The target is a predicted acetyltransferase from Nocardia otitidiscaviarum.

Target sequence: MRDDALDVRRLTAEDWKCQREVTFRSIADAPWAFKTTLEQAAARTEQEWRALVESAMSRFVATRDGKPVGSIGTVADPGRSDTLEIVAVWVAAEARGSGTSDRLLHAQLQWVHDNGYRRAVLWARQDNAPMRQLAERHGFAPTGRTRDSPGGNAIPTVEMSRDLS

Starting nanobody, numbered sequentially along the chain: EVQLVESGGGLVQPGGSLRLSCAASGSIDDDGVLAWYRQAPGKGRELVAGILGIDTPFYADSVKGRFTISRDNAKNTLYLQMNSLRPEDTAVYYCAFYPFPKKKGSVLSYWGQGTLVTVSS

Computed backbone of the complex, before any changes:
Amino acid sequence: MRDDALDVRRLTAEDWKCQREVTFRSIADAPWAFKTTLEQAAARTEQEWRALVESAMSRFVATRDGKPVGSIGTVADPGRSDTLEIVAVWVAAEARGSGTSDRLLHAQLQWVHDNGYRRAVLWARQDNAPMRQLAERHGFAPTGRTRDSPGGNAIPTVEMSRDLS
Amino acid sequence: EVQLVESGGGLVQPGGSLRLSCAASGSIDDDGVLAWYRQAPGKGRELVAGILGIDTPFYADSVKGRFTISRDNAKNTLYLQMNSLRPEDTAVYYCAFYPFPKKKGSVLSYWGQGTLVTVSS
């Protein structure tokens, strides 16, 4: 059943305050998953927030009753010009179990395909079964590559990949 | 200029409750982030909870469902209601204000001196 109050849309620079709110909430929820600290985010100017949204390959937000409850973004994959890395997947506790992450990933993958990229990758912490299950539902499979988490916790992440050709 | 003064710390048994207050002087209206941090002995300072602007609270995962942050704009005061306290919550608690920068070189943060919370049998 689709949640009629939930809206998923792509951000523009005019949405910088929304991106700011999402950033603070996601860092508070899972600081180990982010390179940016709350202090660093609080120090960003309006111009820096706008630039962040503009420099992203694509960012989507899910809102319910006008409040952001989830987000997803992409960045370029170093060394693979046909590939985008999915990053910054976040769903607020009040929106979990409602299909929000599936709607965000669906919208993001559609954008990646529509913009001519052949592959999407993401890196999921080994202990994050919900993220791995989400990725598997959307056609991602492990590649065998691992790397350290970006935050202060040294739990490895595994690469998962989906071909969009 | 902003000054922040915390109060309400003390000794409490596991499962107990405390309410921390942070009285502010100066302007802390809707233009920034108000937050509580804590620092246990021998550990780094960590975020506990914050309010973005006037009405958007956020919480560290370790305190969700147990702690509630709020502000009283008329009294210029930030609160942290702490319920179901555990020994792991023992720390010095700090109030912080991060004004959103208007220009390069703006003051990045203001901090209180801290109030000690000890959770012990």

All structures and binding outcomes described here are computed predictions, not measurements.

## Mutant 1: Y98F+S106D

In the binder's CDR3, Y98 rests against target L38, E39 and A42, while S106 makes no stable contact. The mutant outperforms the starting design in silico and becomes the current lead. F98 still meets target E39 and A42, D106 stays free, and binder S109 gains a hydrogen bond to E39. That bond may help, but neither mutation can be credited alone.

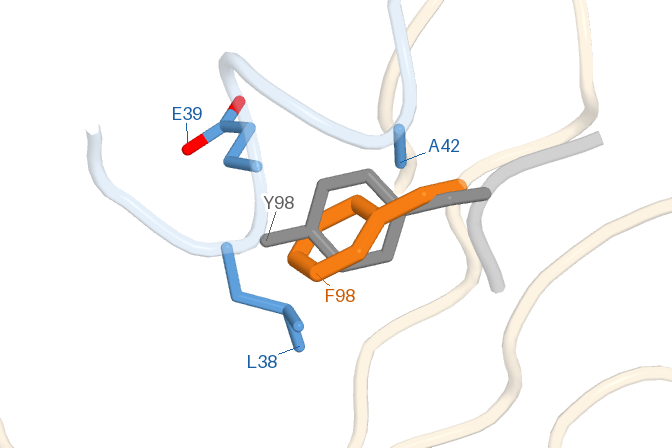
Y98F beside target L38, E39 and A42, with the old side chain gray, the new one orange and target residues blue. Throughout, dashed lines are the polar contacts of just the one model drawn; only those that persist from model to model count as bonds in the text.

## Mutant 2: F100Y

Binder F100, also in CDR3, lies against target R20, F24 and A42. Tyrosine scores about level with the current lead and is not kept. Y100 retains only R20 of those partners but hydrogen-bonds to the target's E46 backbone, and the binder's D31 backbone bonds to R20. Polar gains may offset lost packing.

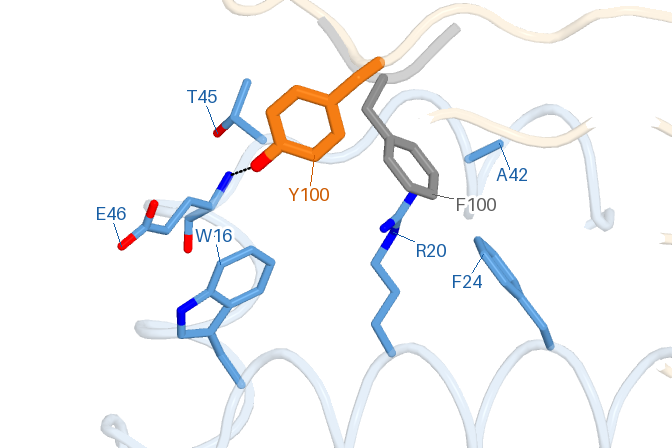
F100Y among target R20, F24, A42 and E46.

## Mutant 3: V33D+L52F

Binder V33 in CDR1 and L52 in CDR2 both touch target F24, and L52 also meets E21. The mutant scores far below the current lead. It cannot be placed reliably on the target, so its contacts are unknown. A charge beside the F24 ring, extra bulk, or both may be responsible.

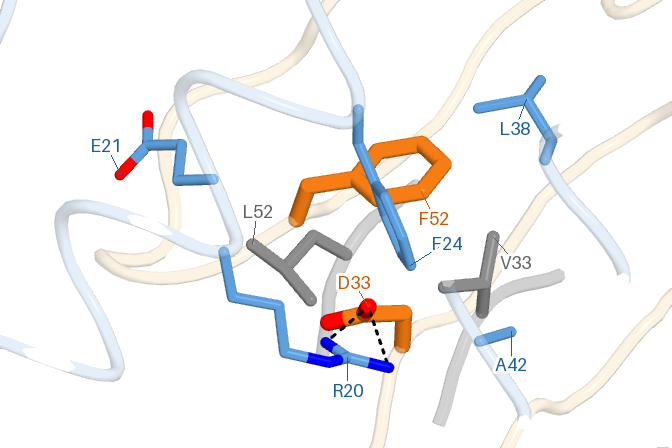
V33D+L52F near target R20, E21 and F24.

## Mutant 4: F98K+F100E

Together, binder F98 and F100 cover target R20, F24, E39 and A42. Replacing both underperforms badly in silico, leaving no dependable binding geometry. Although lysine might pair with target E39 and glutamate with R20, the cost of removing two rings and partly burying two charges probably dominates.

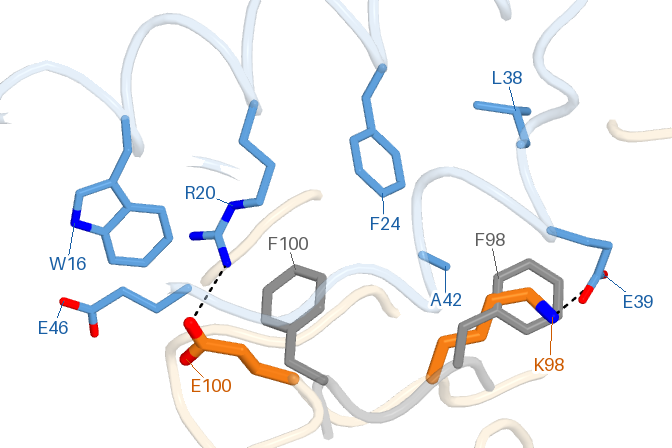
F98K+F100E near target R20, F24, E39 and A42.

## Mutant 5: L52F+F58Y+F100L+P101V

In CDR2, L52 touches target E21 and F24, and F58 spans target F24, R25, A28 and L38. In CDR3, F100 meets target R20, F24 and A42, and P101 lies along target A43, R44 and T45. The modelled interface deteriorates sharply, and the binder's placement becomes uncertain. Several modest changes of shape may add up to a poor fit.

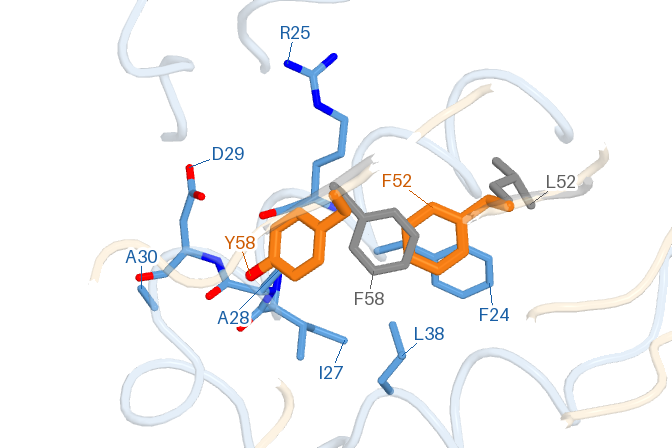
F58Y and L52F, laid onto the current lead's pose, near target F24, R25, A28 and L38.

## Mutant 6: L52Y+F98M+F100R+S109Y

Binder L52, F98 and F100 supply packing around target F24 and A42, and S109 hydrogen-bonds to target E39. This combination scores far below the current lead and yields no trustworthy complex. Crowding by the tyrosines and repulsion between binder R100 and target R20 are both plausible causes.

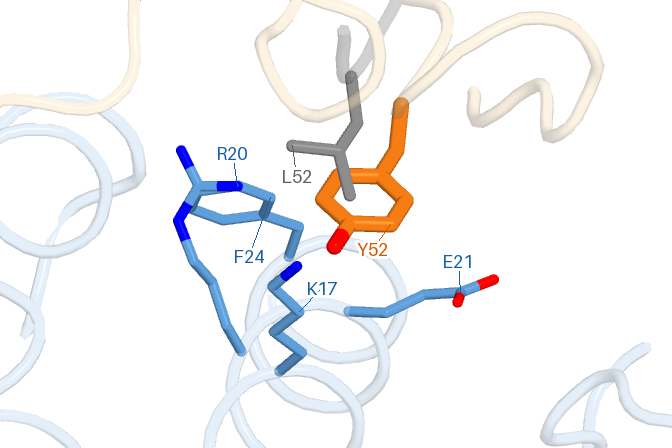
L52Y beside target K17, R20, E21 and F24.

## Mutant 7: P101Y

Binder P101 nestles against target A43, R44 and T45, where a helix gives way to a loop. This single mutation underperforms severely in silico, with no reliable placement. Proline is compact and restricts the backbone, so tyrosine may both crowd the site and loosen CDR3.

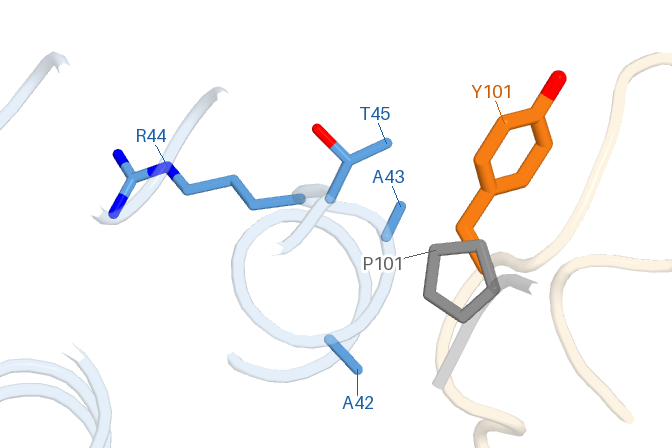
P101Y beside target A42, A43, R44 and T45.

## Mutant 8: D31G+F58S

Binder D31 in CDR1 grazes target R20, while F58 covers target F24, R25, A28 and L38. The modelled interface deteriorates greatly. G31 has no lasting contact, and S58 only brushes target R25, A28 and D29. Binder T56 picks up target F24 and R25, but F98 loses target A42 and F100 loses F24. The missing ring probably unsettles the wider interface, though glycine may contribute.

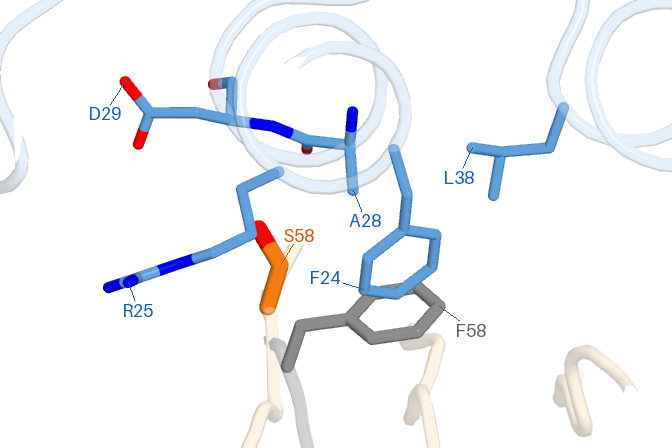
F58S near target F24, R25, A28, D29 and L38.

## Mutant 9: D31G+F58I+F100L+S109G

Binder F58 and F100 both contact target F24, D31 skims target R20, and S109 bonds to target E39. The mutant scores below the current lead. The G31 backbone bonds to target R20, but I58 keeps only target R25, L100 just reaches target R20 and R44, and G109 loses its bond. One new hydrogen bond apparently cannot repay these losses.

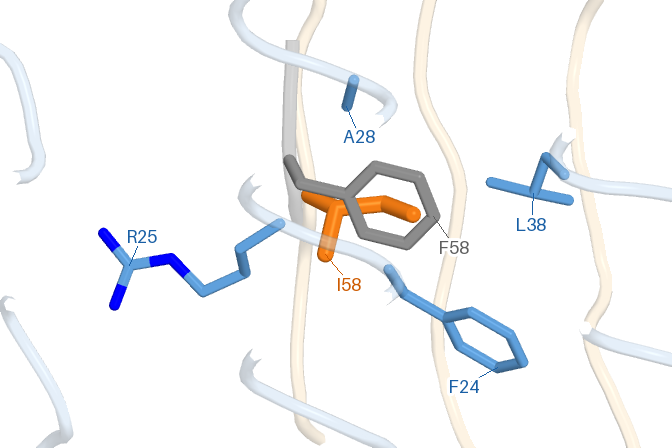
F58I near target F24, R25, A28 and L38.

## Mutant 10: D31L+Y59H

Both binder residues are peripheral, with D31 lightly touching target R20 and Y59, in CDR2, brushing target A28 and D29. The pair underperforms in silico. H59 keeps its faint contacts and L31 has none, while binder F58 loses target R25 and F100 loses target A42. Changes at the rim may thus disturb central packing.

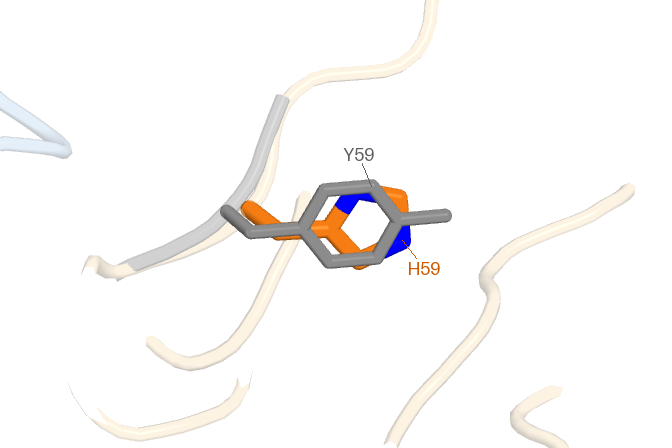
Y59H, with no target residue close enough to be drawn.

## Mutant 11: F100Q

Binder F100 sets its ring against target R20, F24 and A42. With glutamine the modelled interface improves, and this mutant becomes the current lead. Q100 touches target W16 and hydrogen-bonds to R20 and the R44 backbone. Binder D31 gains a salt bridge to target K17 and a backbone bond to R20, although framework L47 loses target L38. A neutral amide both donates and accepts hydrogen bonds, which likely suits this partly polar site.

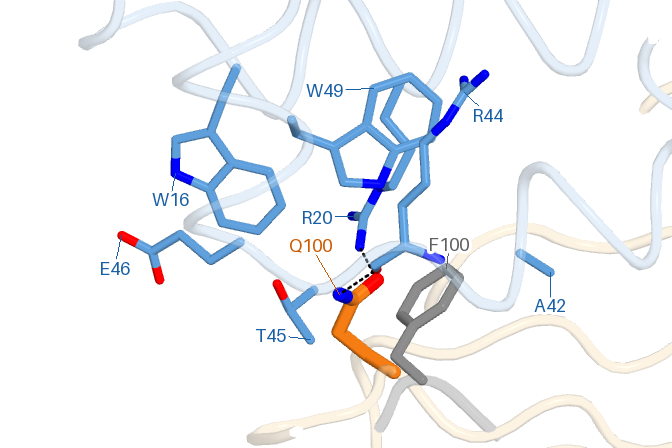
F100Q among target W16, R20, A42 and R44.

## Mutant 12: L52K

Binder L52 sits against target E21 and F24. Lysine scores far below the current lead, and no credible binding arrangement emerges. Despite the nearby glutamate, the position seems to need nonpolar packing more than a complementary charge.

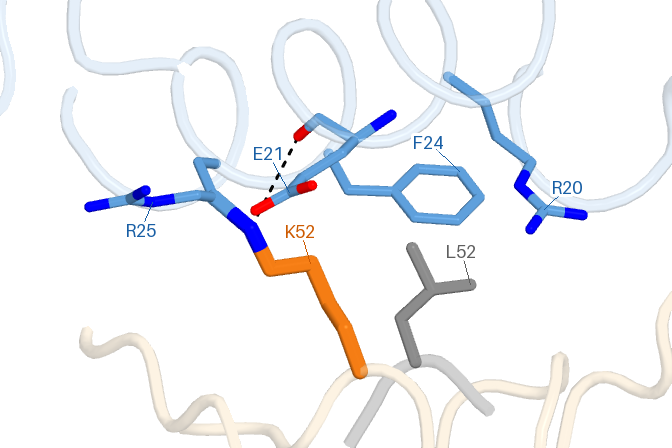
L52K near target R20, E21, F24 and R25.

## Mutant 13: I54L+K103N+V107A+L108R

Binder I54 and V107 lack stable contacts, K103 grazes target T45, and L108 leans on target A43. The mutant outperforms the current lead in silico, and all four mutations are carried forward. A107 takes over the A43 contact, N103 still grazes T45, and L54 and R108 have no steady partner. These contacts do not clearly explain the gain.

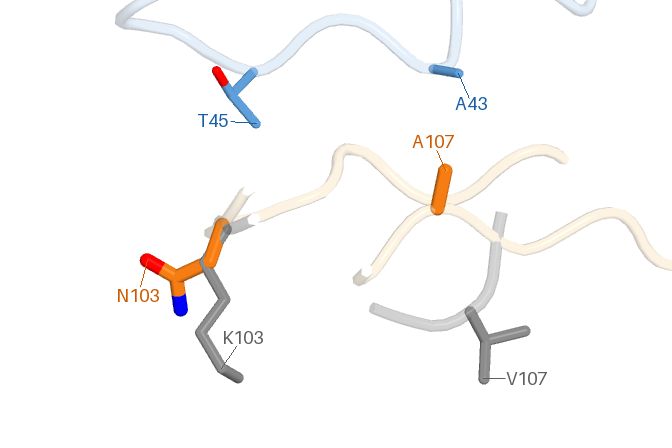
K103N and V107A beside target A43 and T45.

## Mutant 14: D31Y

Binder D31 now holds target R20 through both a salt bridge and a backbone hydrogen bond. Tyrosine scores below the current lead. Only the backbone bond survives, suggesting that the negative charge is useful here.

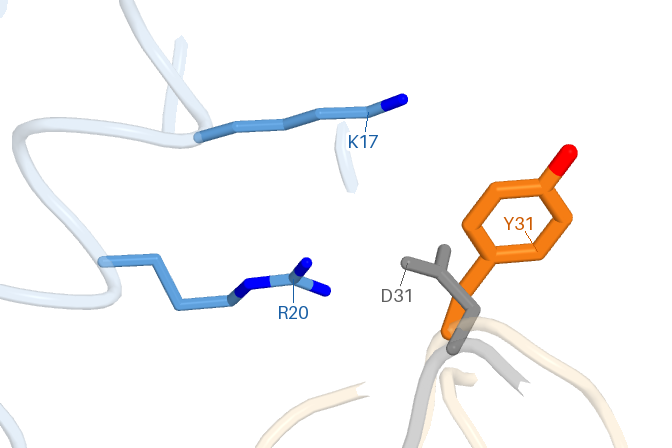
D31Y beside target K17 and R20.

## Mutant 15: N103P+A107L

In CDR3, N103 lightly touches target T45 and A107 fits against target A43. The modelled interface deteriorates sharply. Neither new residue keeps a stable contact, and binder S109 loses its bond to target E39. Proline's rigidity, leucine's bulk, or both may reshape the loop.

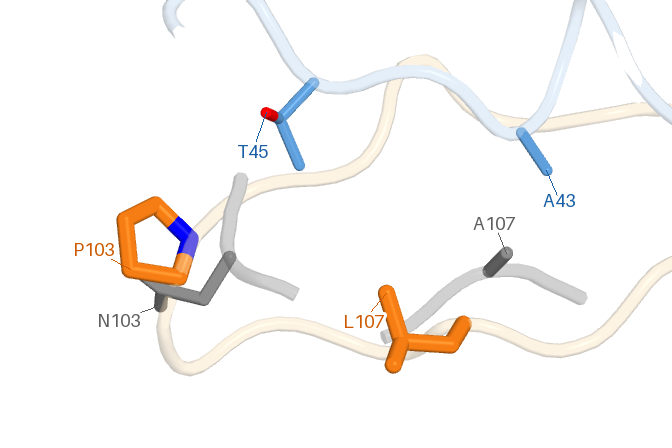
N103P+A107L near target A43 and T45.

## Mutant 16: L52D

In the current lead, L52 contacts target R20, E21 and F24. Aspartate underperforms in silico. D52 still touches F24 but brings a like charge close to E21, and binder F98 loses contact with target L38. Repulsion may contribute, yet lysine also fares poorly, so the shared problem is probably a charge at a site suited to nonpolar packing.

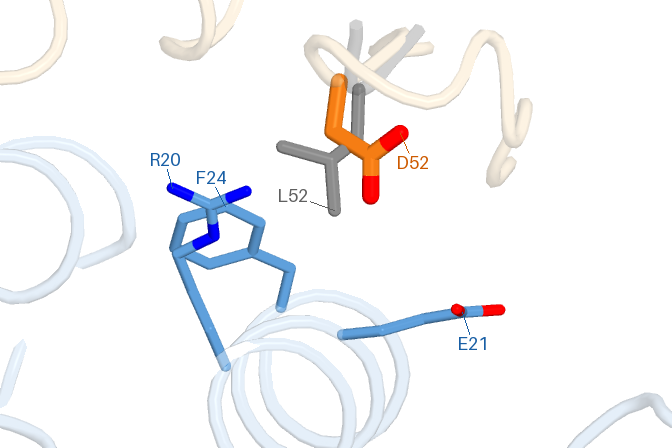
L52D beside target R20, E21 and F24.

## The final design and the target's preferences

The best design is mutant 13, which carries I54L+Y98F+F100Q+K103N+S106D+V107A+L108R. It scores far above the starting nanobody, and its interface is predicted with confidence.

Final sequence: EVQLVESGGGLVQPGGSLRLSCAASGSIDDDGVLAWYRQAPGKGRELVAGILGLDTPFYADSVKGRFTISRDNAKNTLYLQMNSLRPEDTAVYYCAFFPQPKNKGDARSYWGQGTLVTVSS

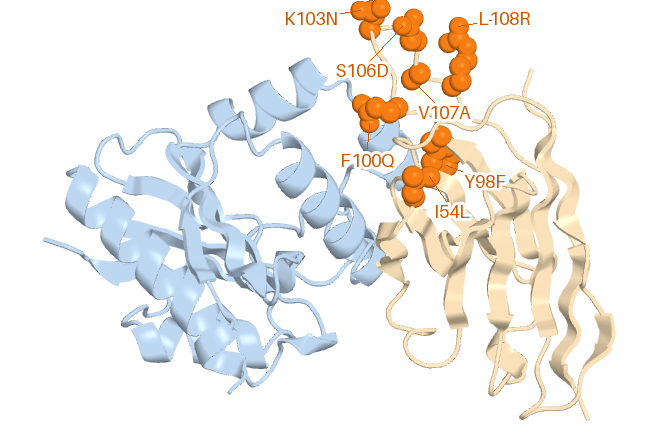
The final complex, with the target pale blue, the binder pale orange and side chains that differ from the start as orange spheres.

The predictions favor a hydrophobic cluster around target F24, built from binder V33, L52 and F58, with leucine at 52 and probably an aromatic ring at 58. Along target L38 to T45, they favor nonpolar F98 and compact P101 and A107, with S109 hydrogen-bonding to target E39.

Target R20 appears best served by polar partners: an acidic residue at binder position 31 and a neutral amide at 100, which also reaches the target's R44 backbone. Framework K64 adds a salt bridge to target D29, though no mutant tests it.

The predictions argue against either charge at binder position 52 and against tyrosine at 31 or 101. Less certainly, because the evidence comes from combined mutations, they also disfavor aromatic residues at 52, smaller ones at 58, charges at 33, 98 or 100, and added rigidity or bulk at 103 and 107.